The starting design is a 64-residue minibinder that lays its first helix along a hydrophobic surface of its target, an AAA family ATPase from Bacillota.

Target: MKFNSVIIKNFRNFEDISIDLTNKNVFFGMNDVGKTNFLYALRFVFDKDIRKQNFSDTDYYKKKVDVPIEIVIAIDISDTENADSQKLRAKLKGAILSEQDIVYIKVKSDYDEKEMIGVPVLYWGGNLEDLEEMKVHGTFFEILKRKENRSAHDHHRISE

Starting design: QVSAAFFQILVVAFMLALLPDTYEEYREAMEKAVAEEEGLSEEEVAEVEAFAERYGREYFRRNQ

Predicted structure:
Amino acid sequence: MKFNSVIIKNFRNFEDISIDLTNKNVFFGMNDVGKTNFLYALRFVFDKDIRKQNFSDTDYYKKKVDVPIEIVIAIDISDTENADSQKLRAKLKGAILSEQDIVYIKVKSDYDEKEMIGVPVLYWGGNLEDLEEMKVHGTFFEILKRKENRSAHDHHRISE
Amino acid sequence: QVSAAFFQILVVAFMLALLPDTYEEYREAMEKAVAEEEGLSEEEVAEVEAFAERYGREYFRRNQ
Repeated sequence: MKFNSVIIKNFRNFEDISIDLTNKNVFFGMNDVGKTNFLYALRFVFDKDIRKQNFSDTDYYKKKVDVPIEIVIAIDISDTENADSQKLRAKLKGAILSEQDIVYIKVKSDYDEKEMIGVPVLYWGGNLEDLEEMKVHGTFFEILKRKENRSAHDHHRISE
Repeated sequence: QVSAAFFQILVVAFMLALLPDTYEEYREAMEKAVAEEEGLSEEEVAEVEAFAERYGREYFRRNQ
């Protein structure tokens, strides 16, 4: 699978950034602090143990806790020979048109001033404006982790 | 400055940790992904490989 973009809003040193990964000739100005915070944003998307820690008020850009944190990753699933892309496309057919070649993962956190934390909520789907909340931990990640089609997966690798 | 390829491989490092059962499988998958990614400088390759090792060892220690 390939990634098309990463969007980070109101998180640590990022007010609003969009990183387009589809043009390999593009370069970005980012220092070591920016790289560290970028990696931490990705951990909130991919690592459930990090998400369980929640956001603190200092994770919000300039402590602007009245604006949500948002982290969005766009994933290219157009490679029909990729087993993980096949799994995701099969699950998305019921939610979106089957010709759509992008899946989004989104973390959003509204700060709770009473509890003094931002609880990250995960979303996924093929339509960025109408994503489905992952009510069971890691529906998207459970699909990717599964090894149920081992013979189909092994057949693909052997035939290449 | 940081290339788009560098960010691509960093995101790959997190995604790939979800798939294999062992750190060794993860390390091999990451070596292949880095070798196939065009546009990485030698410094970027070294930085990605160092990160993937640190993250991979931490992740697989927690999830063994």

The binder's V2 and A4 form backbone hydrogen bonds with target F28 and V26. Helix 1 continues across target F3, F38, L42 and F46, while the loops and helix 3 supply salt bridges. All structures and binding changes described here are computed predictions, not observations.

## Variant 1: A4V and E37S

The binder's A4 rests against target L21, and its E37 pairs with target K2 and K24. Swapped into the starting design, these mutations severely impair predicted binding. No reliable pose emerges; valine may crowd the backbone pairing, and serine lacks glutamate's charge. The start remains the working design.

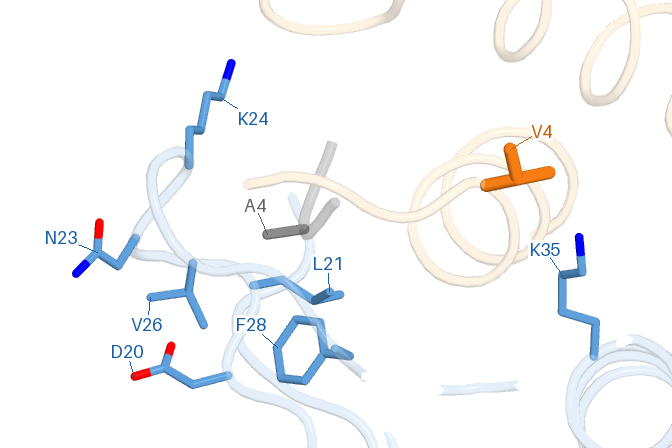
A4V overlaid on the earlier pose near target L21 and V26, with the old side chain gray, the new orange and target residues blue. These views use one predicted model apiece and draw its polar contacts as dashes; some don't hold up in repeat predictions, and the text doesn't count them.

## Variant 2: D21E and E37G

D21 forms salt bridges with target K145 and K147, as E37 does with target K2 and K24. Checked computationally, the pair looks like a major downgrade and is dropped. The pose is uncertain, but D21E preserves charge, making E37G the likelier cause.

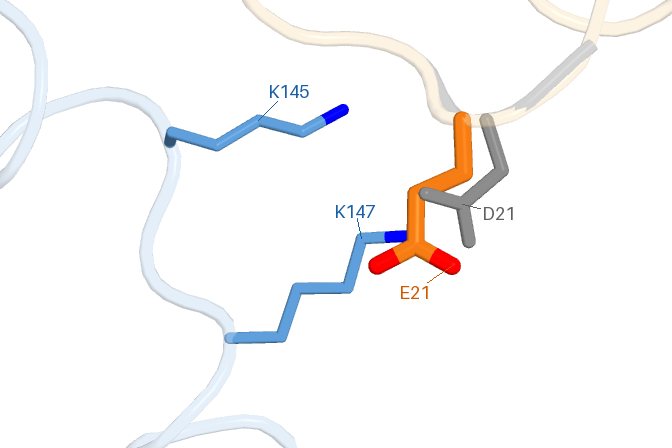
D21E overlaid on the earlier pose beside target K145 and K147.

## Variant 3: L10V and M15Y

In helix 1, L10 touches target L39, and M15 lies among target M1, F3, F46, F140 and L144. This variant is predicted to bind more tightly and becomes the working design. V10 retains its partner, while Y15 keeps most of the packing and adds a hydrogen bond to target D84. A ring with a polar tip plausibly suits this pocket, though either mutation could contribute.

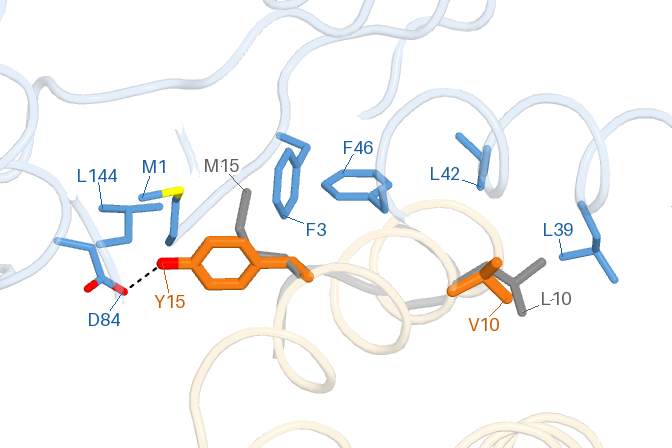
M15Y and L10V with target F3, L39, F46 and D84.

## Variant 4: L18W and R62Y

L18 nestles against target F46 and F141, while R62, in helix 3, bridges to target D47 and D49. Together the mutations sharply weaken modelled binding and are discarded. No dependable pose results; tryptophan may be too bulky, and tyrosine cannot replace the positive charge.

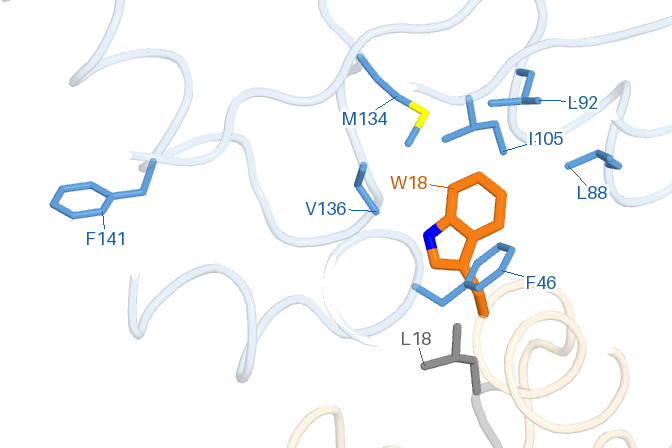
L18W with target F46, M134 and F141.

## Variant 5: F6Y and E38K

F6 leans on target K35, and the loop residue E38 grazes target K24. In the calculation the pair looks like a wash, so the working design stands. Y6 keeps the same contact and K38 makes no lasting one, suggesting that both positions have some latitude.

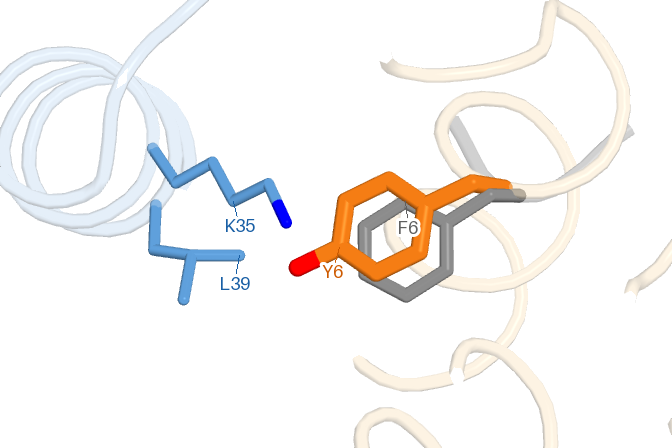
F6Y beside target K35 and L39.

## Variant 6: Q1F and R62H

The terminal Q1 touches target F27, and R62 pairs with target D47 and D49. The variant is predicted to bind far more loosely and is set aside. F1 spreads across target F27, F28 and G29, but H62 disengages and binder Y55 loses its hydrogen bond to target D47. Histidine, shorter and mostly neutral, probably serves this acidic patch poorly.

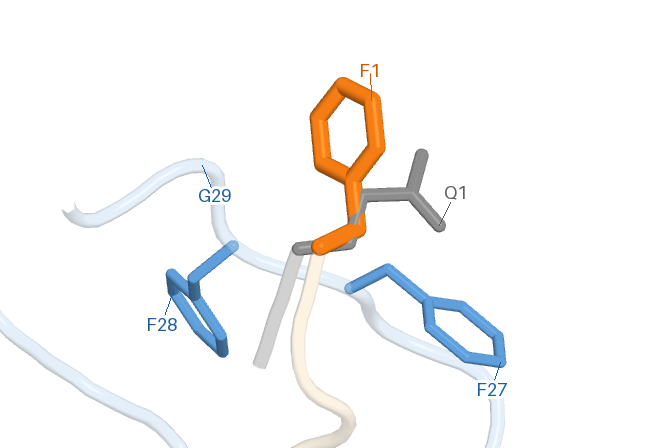
Q1F with target F27, F28 and G29.

## Variant 7: Y15K, E37I and Y55N

Y15 fills the pocket by target D84, E37 pairs with target K2 and K24, and Y55 hydrogen-bonds to target D47. These mutations greatly impair predicted binding and are rejected. The binder adopts another pose, with K15 touching only target F3, and I37 and N55 lacking stable partners. Losing aromatic packing and polar anchors together is the likely cost.

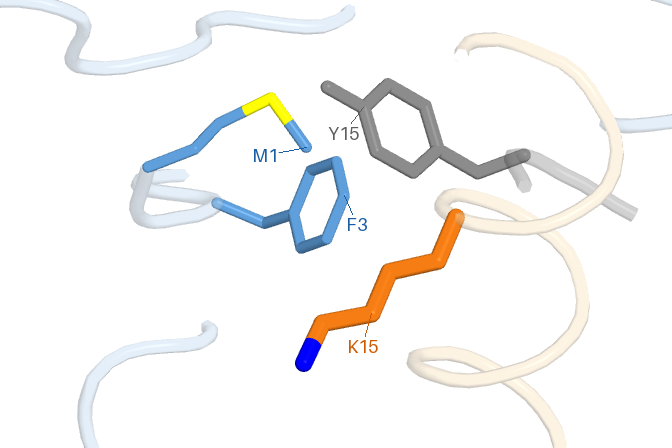
Y15K near target M1 and F3, with the old binder overlaid on the new pose.

## Variant 8: E37L and R62H

E37 engages target K2 and K24, and R62 engages target D47 and D49. In silico, replacing both looks like a steep downgrade, and neither mutation is kept. The model finds no convincing pose, plausibly because two charged anchors disappear at once.

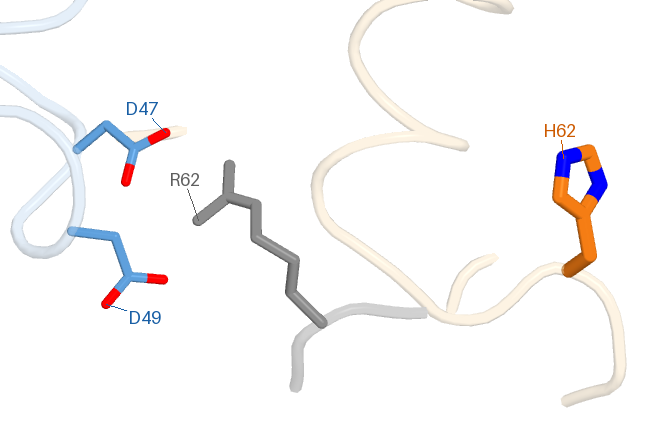
R62H overlaid on the earlier pose beside target D47 and D49.

## Variant 9: S3A and E58A

S3 lies against target F27; E58, initially paired with target R43, has no persistent contact in the working design. Predicted binding is much looser, and the variant is dropped. No trustworthy pose emerges, and the old contacts do not explain so large a loss.

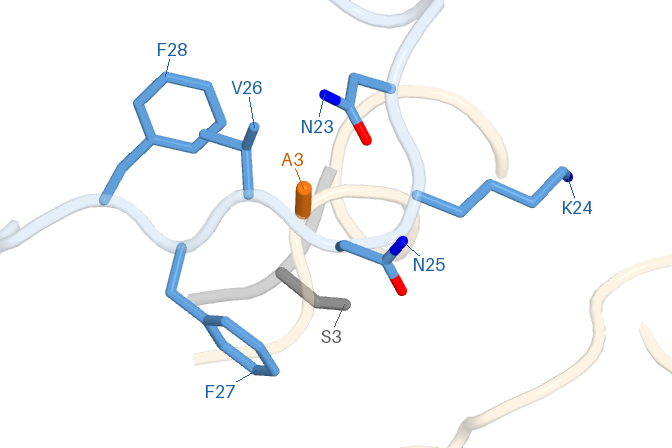
S3A overlaid on the earlier pose near target V26, F27 and F28.

## Variant 10: V2I and F7L

V2 touches target K35, while F7 sits among target I19, L21, F28, M30 and F38. Swapped into the working design, the pair boosts predicted binding and is carried forward. I2 keeps its backbone hydrogen bond and reaches target M30, which the smaller L7 gives up while retaining target L21, F28 and F38. The two aliphatic side chains may share this surface more comfortably.

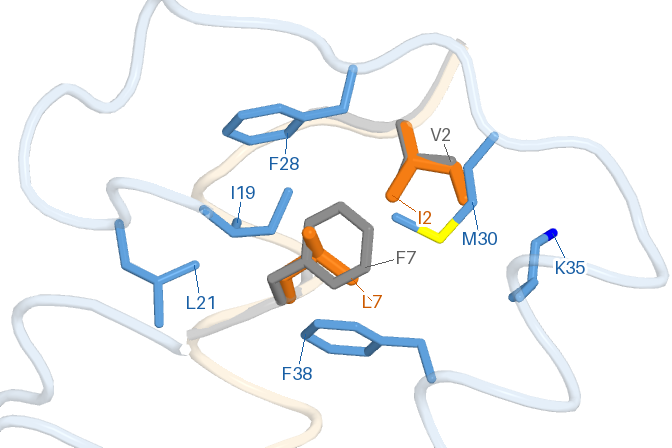
F7L and V2I with target L21, F28, M30 and F38.

## Variant 11: Q8Y and F14M

Q8 hydrogen-bonds to the backbone of target F3, and F14 covers target L42, R43 and F46. Computationally this looks like a large downgrade, so it is not adopted. In a different pose, Y8 reaches target F46 and R51 while M14 moves to target M1, K2 and F3. Losing glutamine's hydrogen bond may let the helix reorient.

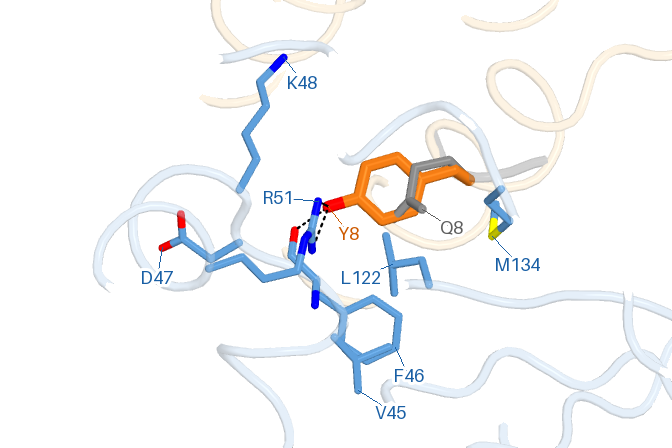
Q8Y near target F46, R51 and M134, with the old binder overlaid on the new pose.

## Variant 12: L18F and R62N

L18 contacts target F46 and F141, and R62 holds target D47 and D49. The variant is expected to bind far more weakly and is discarded. F18 keeps both aromatic neighbors and adds target D47, whereas N62 only brushes target D49. The lost salt bridges are a likely cause, though binder Y15 also slips off target L144.

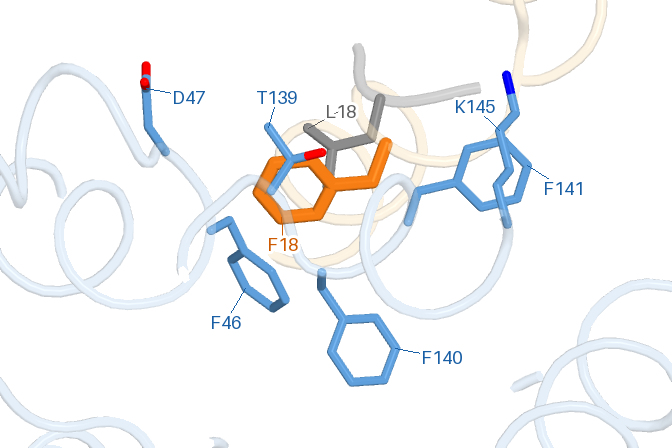
L18F with target F46, D47 and F141.

## Variant 13: A4F, F51W and E58Q

A4 fits against target L21 and F28, F51 skims target L39, and E58 again pairs with target R43. The three mutations badly impair modelled binding and are left behind. Without a reliable pose, crowding at position 4 and lost charge at 58 remain only plausible explanations.

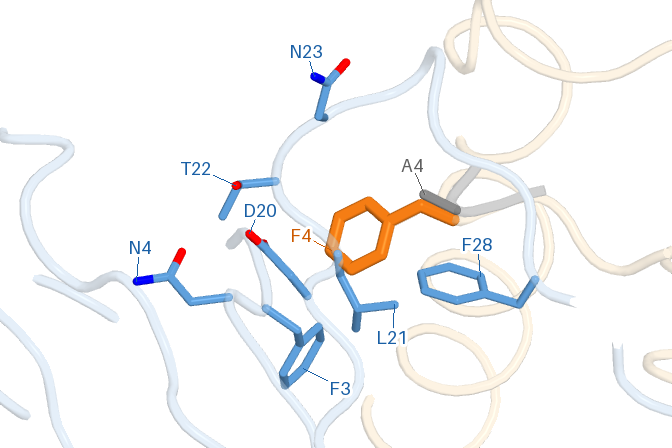
A4F overlaid on the earlier pose near target L21 and F28.

## Variant 14: Q1S, F14M and E38D

Q1 touches target F27, F14 covers target L42, R43 and F46, and E38 now pairs with target K24. Checked in silico, the set looks like an upgrade and joins the working design. S1 makes only light contact, D38 keeps the salt bridge, and M14 adds target L39. Binder Q8 gains a hydrogen bond to the backbone of target L21, while Y55 loses its bond to target D47. Flexible methionine may fit better here, although its contribution is not isolated.

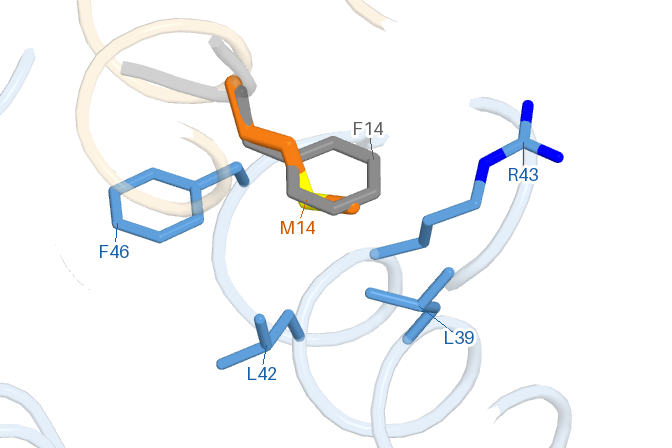
F14M with target L39, L42, R43 and F46.

## Variant 15: S1Q, L7K and E47G

S1 brushes target F27 and F28, L7 sits among target L21, F28 and F38, and E47 pairs with target K35. This variant is predicted to bind much more loosely and is rejected. Its pose is unresolved. Burying lysine among hydrophobic residues is probably costly, and glycine removes a charge while possibly loosening helix 3.

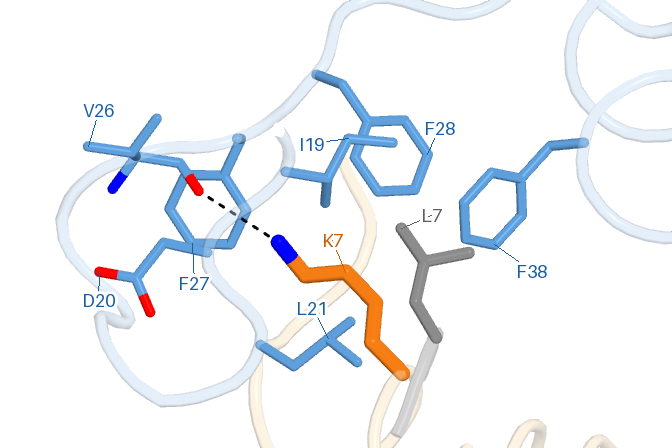
L7K with target L21, F28 and F38.

## Variant 16: Q8Y, A35E and F51Y

Q8 bonds to the target backbone at F3 and L21, A35 in helix 2 has no regular partner, and F51 grazes target L39. Introduced together, the mutations strongly reduce predicted binding and are not kept. The pose shifts, Y8 moves to target K24, and neither E35 nor Y51 engages. Tyrosine apparently cannot reproduce the bonds made by glutamine's amide.

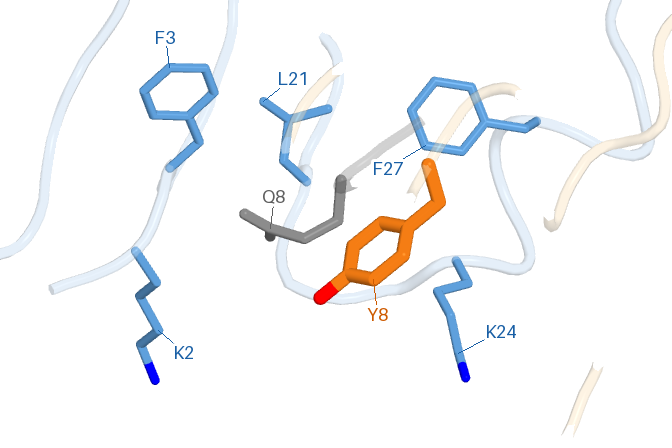
Q8Y with target F3, L21 and K24.

## Variant 17: Q8Y and L19V

Q8 holds the backbone of target F3 and L21, while L19 touches target L144. By computation the pair looks like a severe downgrade, leaving the working design unchanged. V19 keeps its partner and adds target K147, but the pose differs, with Y8 bonding to target V45, F46 and R51. Every variant containing Q8Y moves the binder, suggesting that glutamine sets the register of the helix.

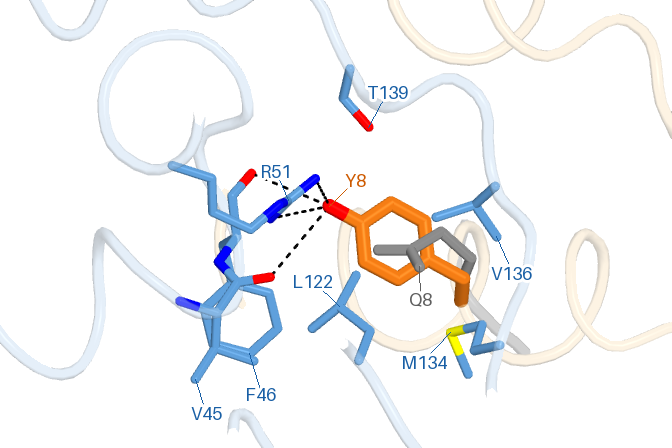
Q8Y near target V45, F46 and R51, with the old binder overlaid on the new pose.

## What the target favors

The best design carries Q1S, V2I, F7L, L10V, F14M, M15Y and E38D, and is predicted to bind far better than the start, with a confidently modelled interface.

Final design: SISAAFLQIVVVAMYLALLPDTYEEYREAMEKAVAEEDGLSEEEVAEVEAFAERYGREYFRRNQ

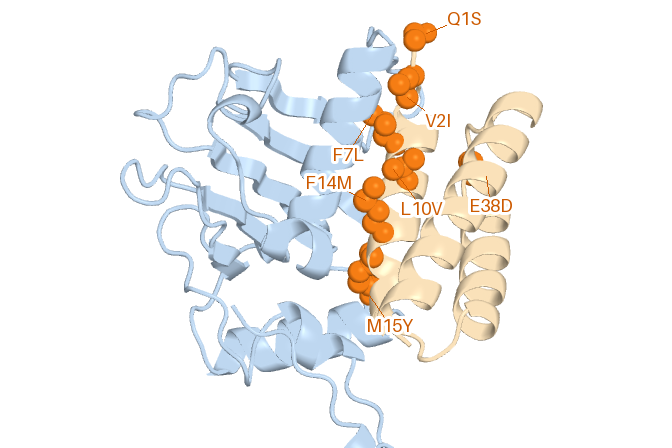
The final complex, with the target pale blue, the binder pale orange and side chains that differ from the start as orange spheres.

The predictions favor a binder that pairs its N-terminal backbone with target V26 and F28, keeping a small alanine at position 4. Its hydrophobic face uses moderately sized side chains: I2, L7, V10, V11, M14, L18 and L19. Two hydrogen-bonding residues complete that face, Q8 for the target backbone and Y15 for the pocket beside target D84.

Around this core, the predictions favor complementary charges: acidic residues at binder positions 37, 47 and 58 for target K2, K35 and R43, and arginine at 62 for target D47 and D49. Binder positions 6 and 38 appear more tolerant.

Because the mutations come in groups, individual effects remain inferences. The most consistent warnings are against removing the charge of binder E37 or R62 and replacing Q8 with tyrosine. Thinner evidence argues against enlarging A4 or L18, or placing lysine at position 7 or 15.